Substitutions in a nanobody modelled against Mediator subunit 21

The target was Mediator of RNA polymerase II transcription subunit 21 from Kalmanozyma brasiliensis.

Target sequence: MQITTQGLIECGHRLRAIQTELAHSNAPQLAPLVDAIQNRENTVLRKVVERDQLRKTTLKPEDGQVERDEDEARERIKALDEEVKLVRTEIAELMQEVYAESVELQLAEG

Starting nanobody, numbered sequentially along the chain: EVQLVESGGGLVQAGGSLRLSCVASGIIVSRHILAWYRQPPGNERDWVATIVKRRGYYADSVKGRFTVSRDNAKNTLYLQMNSLEPEDTATYYCWDSKSQIWGQGTLVTVSS

The predicted pose of the binder on its target:
């Protein structure tokens, strides 16, 4: 069975929709952080999809242009992997801010 | 009481720039998480940018063109908008998550 690029995009979209709905319903004070996190999650998904597509294309060399195309694809894959790491670091930082705000909201209510 | 007052909107040609301001009272801007949202005519409000401490986070449609920042001495949040496109036409709102207060909005119209 093939998990398609389109299937991964749809799963990511559905997850973001659920997270946004929960934030707006349960803790609207967190919405700007949740919006930023969901944007970053979508960026990760898009970059992973591009990387996986490049890996598939690189496995099917066609002619004498193949070595240059493979080198460019390898460099792009490496760049995408580094970009994903950076974006995931940003998500982790934003999640820490969500936690800090949640604690502050509980103290204001208490 | 908390108030947020946006200004700086106007009519600009595509490719132009505008700087929006959001002057805050009743809060200390550096201690709050503030964001910009926009509402295009006849559409829902969309997230544009959030500032957390010194770092800005941006919707993909504005990344690289818009910069969020703040001036703590003036208790003011800014949105620098460059390379404006007609699709950026909207009323722009400042939002403080802690107080759940919106500003009144400032209209930006980008003509083709």
């Amino acid at each position: 069975m093939q998990i398609t690029t389109q299937g991964l995009i749809e799963c990511g979209h559905r997850l973001r929709a659920i997270q946004t709905e929960l934030a707006h319903s349960n803790a609207p004070q967190l919405a700007p952080l949740v919006d930023a996190i969901q944007n970053r999650e979508n960026t990760v998904l898009r970059k992973v999809v591009e990387r996986d597509q490049l890996r598939k294309t690189t496995l099917k060399p066609e002619d004498g242009q193949v070595e240059r195309d493979e080198d460019e694809a390898r460099e792009r894959i490496k760049a995408l992997d580094e970009e994903v790491k950076l974006v995931r670091t940003e998500i982790a930082e934003l999640m820490q801010e969500v936690y800090a705000e949640s604690v502050e909201l509980q103290l204001a209510e208490g | 009481e908390v108030q947020l007052v946006e200004s700086g909107g106007g009519l600009v040609q595509a490719g132009g720039s505008l700087r929006l301001s959001c002057v805050a009272s009743g809060i200390i801007v550096s201690r709050h998480i503030l964001a910009w949202y926009r509402q295009p005519p006849g559409n829902e409000r969309d997230w544009v940018a959030t500032i957390v401490k010194r770092r800005g986070y941006y919707a993909d449609s504005v990344k690289g063109r818009f910069t969020v920042s703040r001036d703590n001495a003036k208790n003011t949040l800014y949105l620098q908008m460059n390379s404006l496109e007609p699709e950026d036409t909207a009323t722009y709102y400042c939002w403080d998550s802690k107080s759940q207060i919106w500003g009144q909005g400032t209209l930006v119209t980008v003509s083709s």

All structures and binding effects described here were computed, and would need experiments to confirm them.

1. For Y57->M, the predicted binding outlook was strongly negative against the starting design, the initial running best. Binder Y57, in CDR2, had rested against target A36, R40, E90 and L94, whereas the variant could not be placed reliably. A flexible methionine may have been a poor replacement for a broad ring lying across hydrophobic groups and the carbon stems of charged side chains.

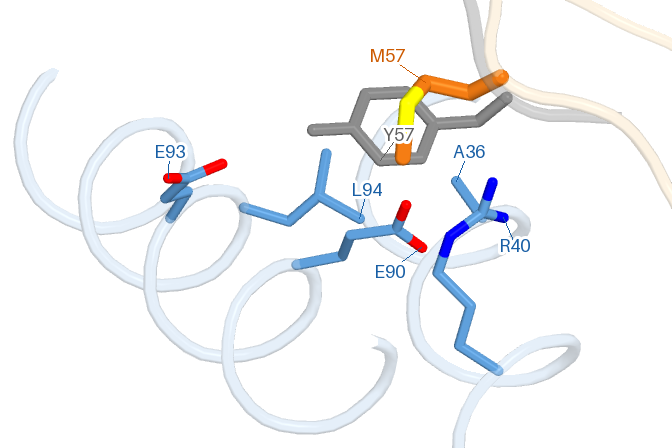
Y57->M near target A36, R40, E90 and L94, with the old side chain in gray, the new one in orange and target residues in blue. These views use one predicted model apiece and draw its polar contacts as dashes; some don't hold up in repeat predictions, and the text doesn't count them.

2. Calculations indicated that Y57->R strongly disfavored complex formation. No dependable binding mode remained. Arginine could in principle have paired with target E90, but it would also have brought positive charge close to target R40 and suited L94 poorly.

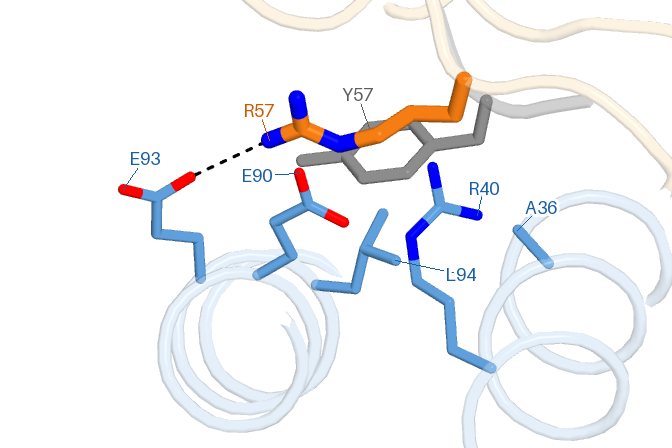
Y57->R beside target R40, E90, E93 and L94.

3. Y57->A + A59->S was predicted to bind far more loosely than the running best, and its orientation was unresolved. Alanine removed the ring at binder position 57, while serine added a hydroxyl at a CDR2 position that had only grazed target N39. The ring seemed the larger loss, although the substitutions were not separated.

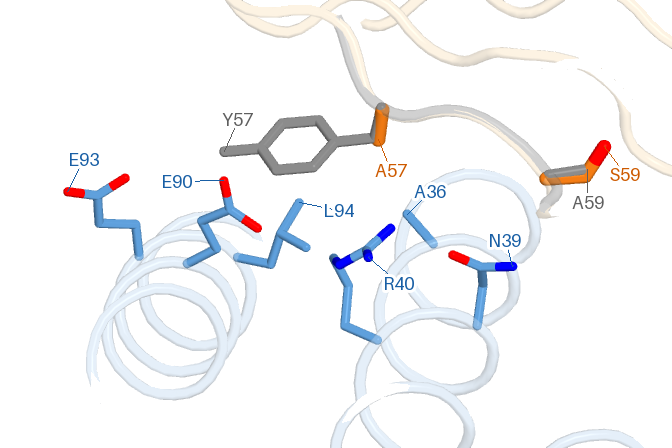
Y57->A + A59->S overlaid on the earlier pose, near target A36, N39, R40 and L94.

4. The T50->D + S97->R variant bound much worse in the model, with no credible placement on the target. Binder T50 (CDR2) had touched target P32 and hydrogen-bonded to its backbone, and binder S97 (CDR3) had lain against target Q29 and P32. A carboxylate cannot normally donate a hydrogen bond to a backbone carbonyl, and arginine needs much more room than serine, so either could have been responsible.

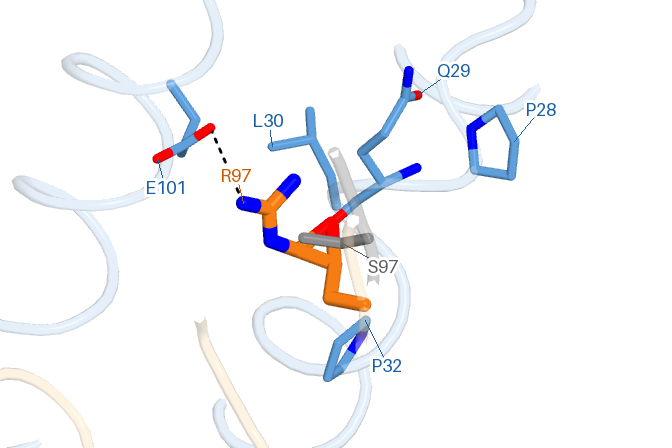
S97->R near target P28, Q29, P32 and E101.

5. The Y57->Q variant was expected to bind worse, though the decline was smaller than for the preceding variants. Its binding mode was again uncertain. Glutamine is uncharged, but its polar amide probably could not reproduce the tyrosine's cover of target A36 and L94.

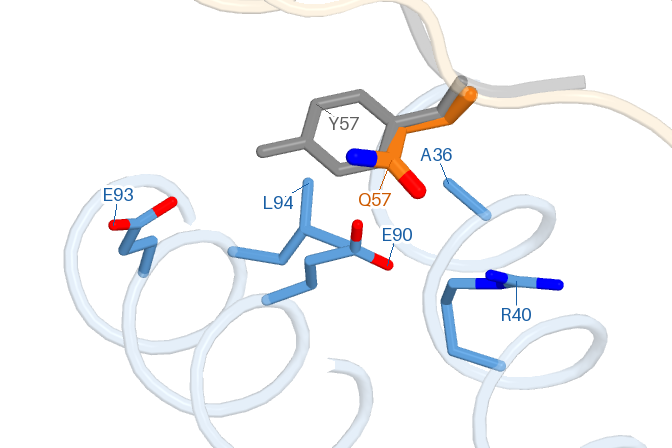
Y57->Q among target A36, R40, E90 and L94.

6. With I33->W + S97->T, computed binding came out far weaker than for the running best. Binder I33, in CDR1, had fitted against target L33 and E101, and S97 against target Q29 and P32. Both replacements added bulk on this part of the helical surface. Crowding was plausible, but the variant gave no trustworthy complex in which to check it.

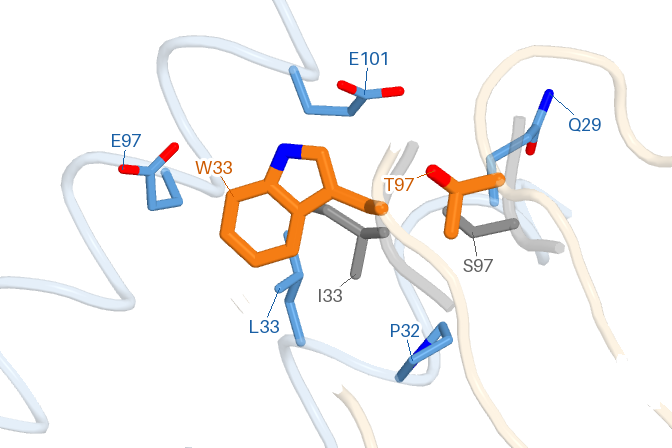
I33->W + S97->T near target Q29, P32, L33 and E101.

7. For S97->L + K98->P, the modelled outlook was strongly negative, and no well-defined complex emerged. Leucine enlarged the binder side chain facing target P32. Proline removed the charge through which binder K98 had paired with target E104, and would also have constrained the CDR3 backbone. Any of these effects could have contributed.

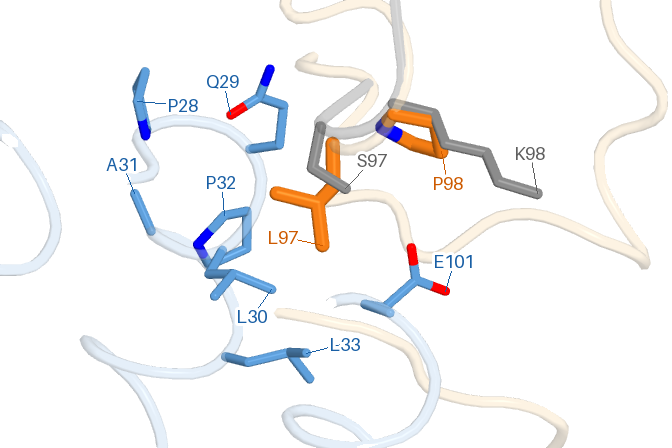
S97->L + K98->P superposed on the earlier pose, near target Q29, P32 and E101.

8. Calculations indicated that K53->D + K98->Y strongly disfavored the complex, leaving its geometry undetermined. Binder K53 (CDR2) and K98 had formed salt bridges with target E97 and E104, respectively. The substitutions removed both positive charges and introduced a negative one, which probably suited this glutamate-rich stretch poorly.

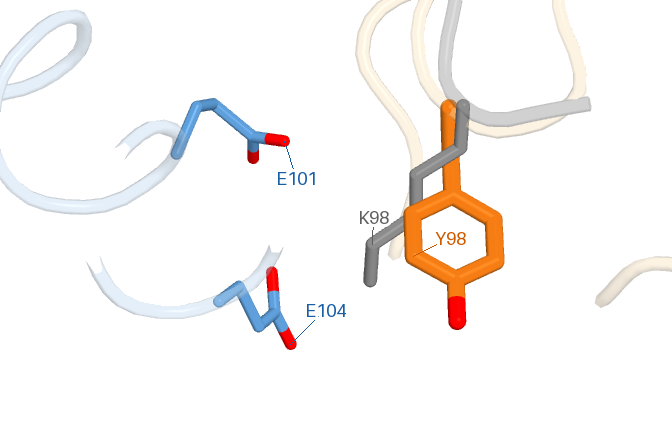
K98->Y overlaid on the earlier pose, beside target E101 and E104.

9. W95->L + S97->K was predicted to be much looser than the running best and could not be positioned with confidence. Binder W95 and S97, both in CDR3, had flanked target P32. Aromatic faces pack favorably against proline rings, so losing the tryptophan may have mattered, as may the long, charged lysine at position 97.

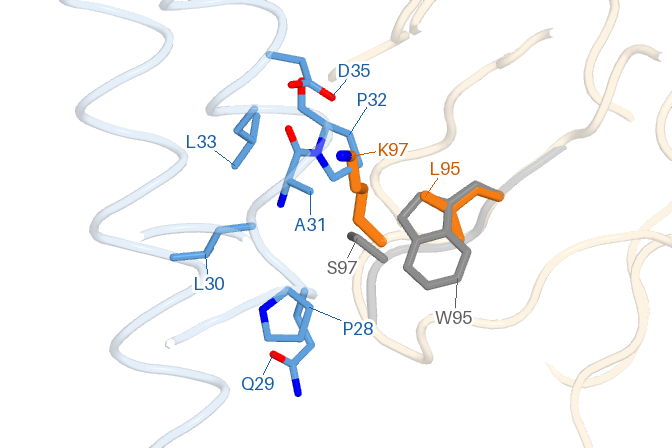
W95->L + S97->K superposed on the earlier pose, around target P28, Q29, P32 and D35.

10. The Y57->K + S97->T variant was computed to bind far worse, without a reliable arrangement of the two chains. Lysine replaced the ring near target R40 and L94 with a flexible cation, recalling variant 2, and threonine added a branch beside target P32. The lysine could plausibly have accounted for the decline, but neither substitution was tested alone.

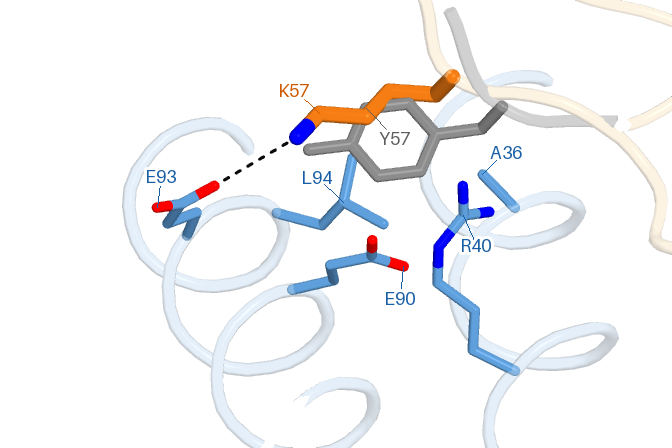
Y57->K near target A36, R40, E90 and L94.

11. The Y57->L + S97->A variant was expected to bind about equally well and did not displace the running best. Binder L57 retained only target L94 from the tyrosine's partners, while A97 still met target Q29 and P32. Binder T50 lost its backbone hydrogen bond, K53 lost its salt bridge, and I33 exchanged target E101 for P32. In possible compensation, binder D60 gained a backbone hydrogen bond with target N39, and binder K63 paired with target E90. A ring at position 57 was thus dispensable in this combination.

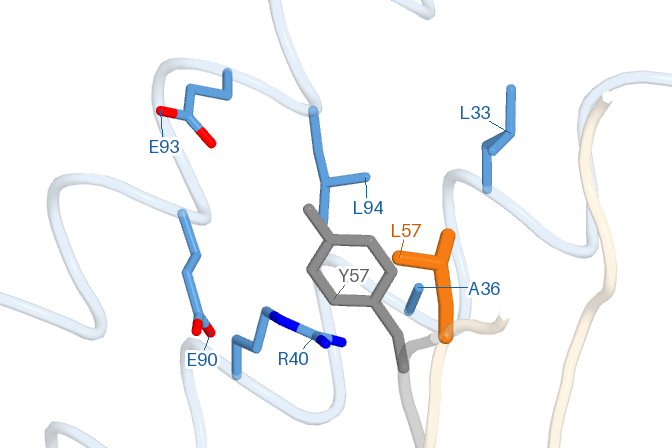
Y57->L near target A36, R40, E90 and L94.

12. With T50->E, predicted binding came out weaker than for the running best. Binder E50 still touched target P32 but lacked the threonine's hydrogen bond to its backbone. Nearby, binder I33 shifted from target E101 to P32, and binder V52 reached target L33. Such adjustments apparently did not offset losing the hydroxyl and placing a charge on a largely nonpolar patch.

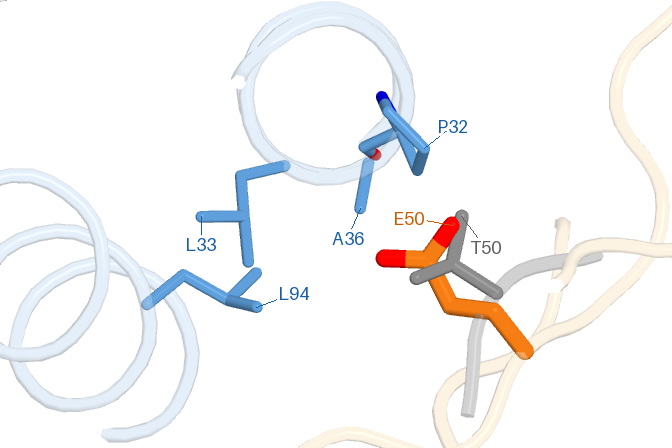
T50->E beside target P32, L33 and A36.

13. For S97->G, the computed outlook was positive, and the variant became the running best. Serine had pressed against target Q29 and P32, whereas glycine only brushed these residues and P28. Elsewhere, binder Y57 gained a hydrogen bond to target E93, and framework D60 gained a salt bridge with target R40 and closer contact with target T43. Removing the side chain, or freeing the CDR3 backbone, may have let the whole binder settle more favorably.

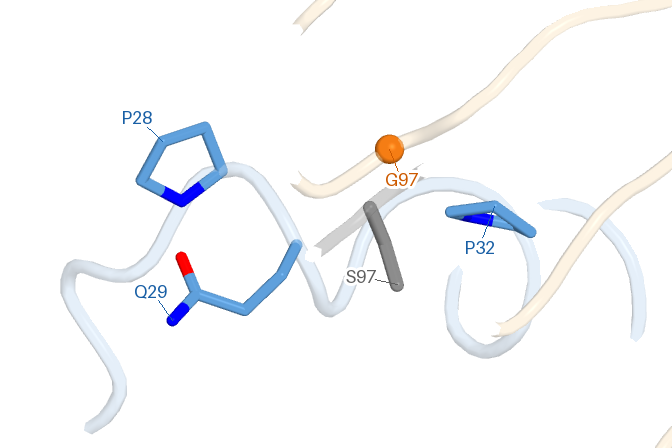
S97->G next to target P28, Q29 and P32.

14. Calculations indicated that I33->A + Y57->L strongly disfavored binding relative to the G97 design, and no convincing complex was obtained. Binder I33 had covered target P32, L33 and E101, while Y57 had lain on target E90 and L94 and hydrogen-bonded to E93. Leucine's tolerance in variant 11 cast suspicion on the shortened side chain at position 33, although position 97 also differed between the two variants.

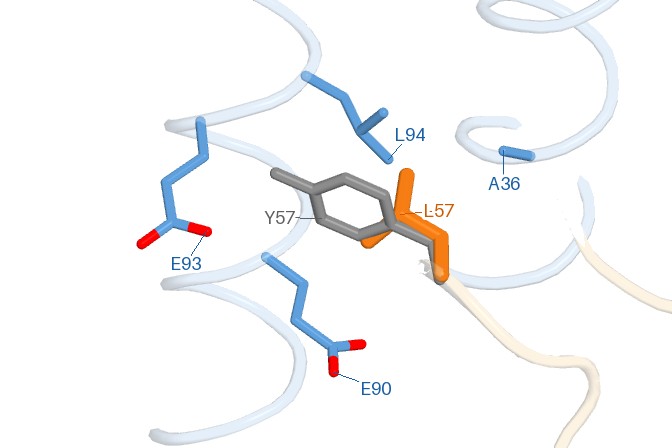
Y57->L overlaid on the earlier pose, near target A36, E90, E93 and L94.

15. Y57->F + K98->R was predicted to be tighter than the running best, and both substitutions were carried forward. Binder F57 gave up the hydrogen bond to target E93 but kept a ring against E90, E93 and L94. Binder K98 had by then only skimmed target Q29, whereas R98 formed a salt bridge with target E101 and touched L105. The gain came despite losing the bridge from binder K53 to target E97 and the hydrogen bond from binder D60 to target T43. The arginine's new pairing was a plausible cause, but was not isolated.

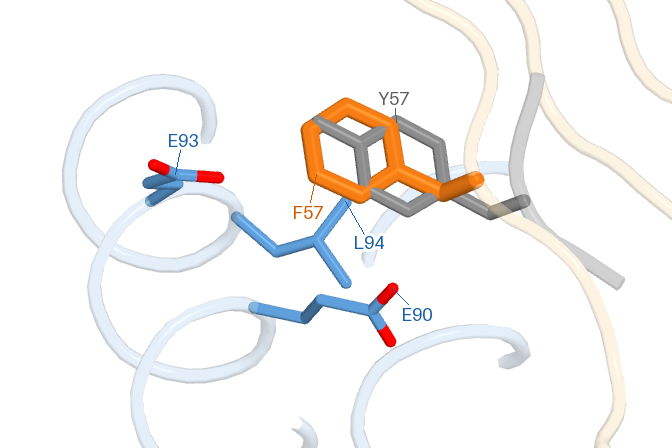
Y57->F beside target E90, E93 and L94.

16. The F57->M variant bound far worse in the model. Binder M57 kept target L94 but no longer reached E90 or E93. Binder T50 lost its hydrogen bond to target P32, and binder W47 and D60 lost their interactions with target R40. Recovery of the bridge from binder K53 to target E97 did not compensate. As in variant 1, methionine appeared unable to stand in for a ring.

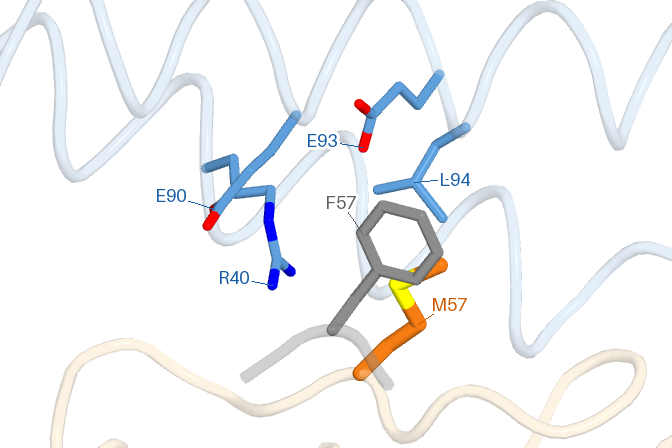
F57->M near target R40, E90, E93 and L94.

17. The V29->I + R54->S variant was expected to bind better and was adopted as the running best. Neither binder position, in CDR1 and CDR2 respectively, made sustained contact with the target before or after. Binder F57 exchanged target E93 for R40, binder D60 regained its hydrogen bond to target T43, and binder Q100 met target Q29, while binder W47 and D60 let go of R40. These contacts did not clearly explain the gain, which may have reflected altered loop shape.

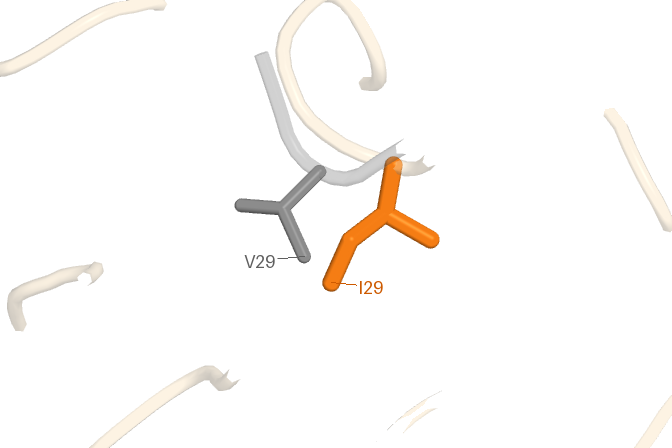
V29->I, with no target residue near enough to be drawn.

18. With A35->L + R55->N, computed binding came out far weaker, and the binder shifted on the target. Binder A35 (CDR1) had sat against target P32, whereas L35 met Q29 instead. Binder N55 (CDR2) made no lasting contact in place of the arginine's salt bridge to target E93. Binder Y37 also lost target D35, and binder I33 slid from target L33 to Q29. The leucine may have displaced the proline from its seat, though the lost charge could also have contributed.

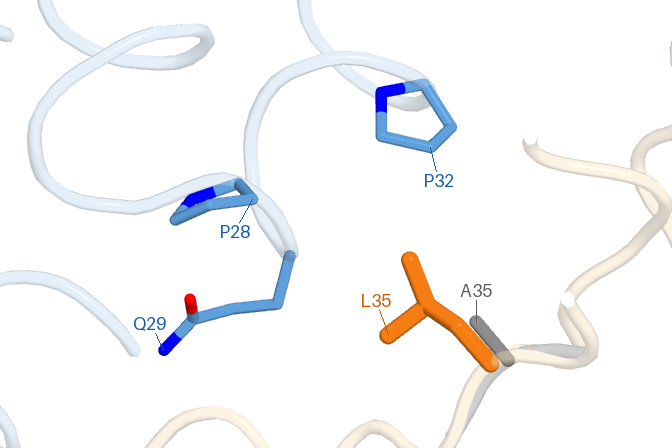
A35->L near target P28, Q29 and P32, with the old binder laid onto the new pose.

19. For F57->P, the predicted outlook was strongly negative, so the running best was retained. Binder F57 had spanned target R40 and L94, whereas P57 touched A36 and L94. Binder R55 also lost its salt bridge to target E93. Proline probably covered too little surface and may have distorted CDR2.

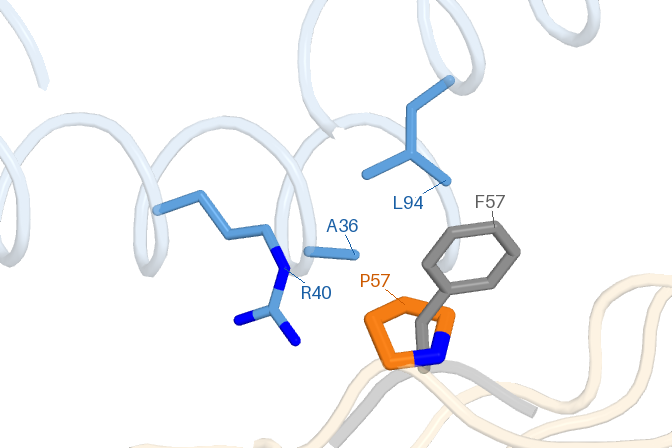
F57->P among target A36, R40 and L94.

The best design overall was variant 17, carrying V29->I + R54->S + Y57->F + S97->G + K98->R. It was predicted to bind far better than the starting nanobody, with moderate confidence in the modelled interface.

Final sequence: EVQLVESGGGLVQAGGSLRLSCVASGIIISRHILAWYRQPPGNERDWVATIVKSRGFYADSVKGRFTVSRDNAKNTLYLQMNSLEPEDTATYYCWDGRSQIWGQGTLVTVSS

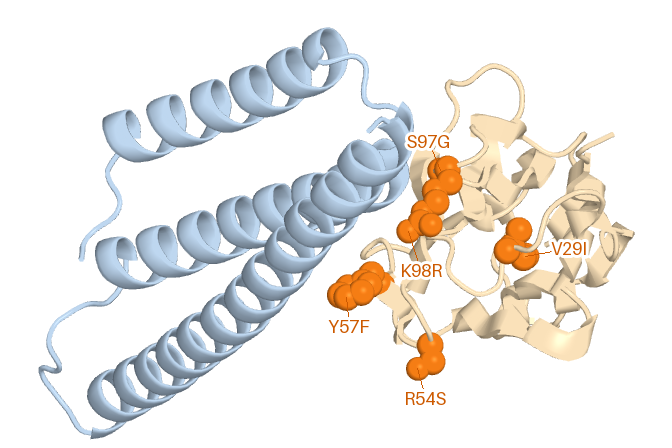
The final complex, with the target in pale blue, the binder in pale orange and the side chains differing from the start as orange spheres.

Taken together, the predictions favored a close, mostly nonpolar fit around target P32 and L33, supplied by binder I33, A35, T50 and W95. Threonine at binder position 50 contributed a hydrogen bond to the target backbone, and acidic replacements were disfavored. At binder position 97, glycine was preferred and alanine was tolerated in one combination. Every variant with a residue larger than serine there fared poorly, as did those altering I33, A35 or W95, although all carried a second substitution.

Against target R40 and L94, the predictions favored an aromatic ring at binder position 57, with no apparent need for its hydroxyl. Methionine, glutamine, arginine and proline were each unfavorable alone, and leucine was tolerated only alongside A97.

Along the target's glutamates, the favored design placed positive side chains, with binder R55 at target E93 and binder R98 at target E101, whereas the bridge from binder K53 proved expendable. The binder framework completed the interface, with Y37 at target D35, W47 across target D35, A36 and N39, and D60 at target T43 and R46, but these positions were never varied. Overall, the predictions argued against crowding target P32, introducing charge on the nonpolar patches, or stripping positive charge from the loops facing the glutamates.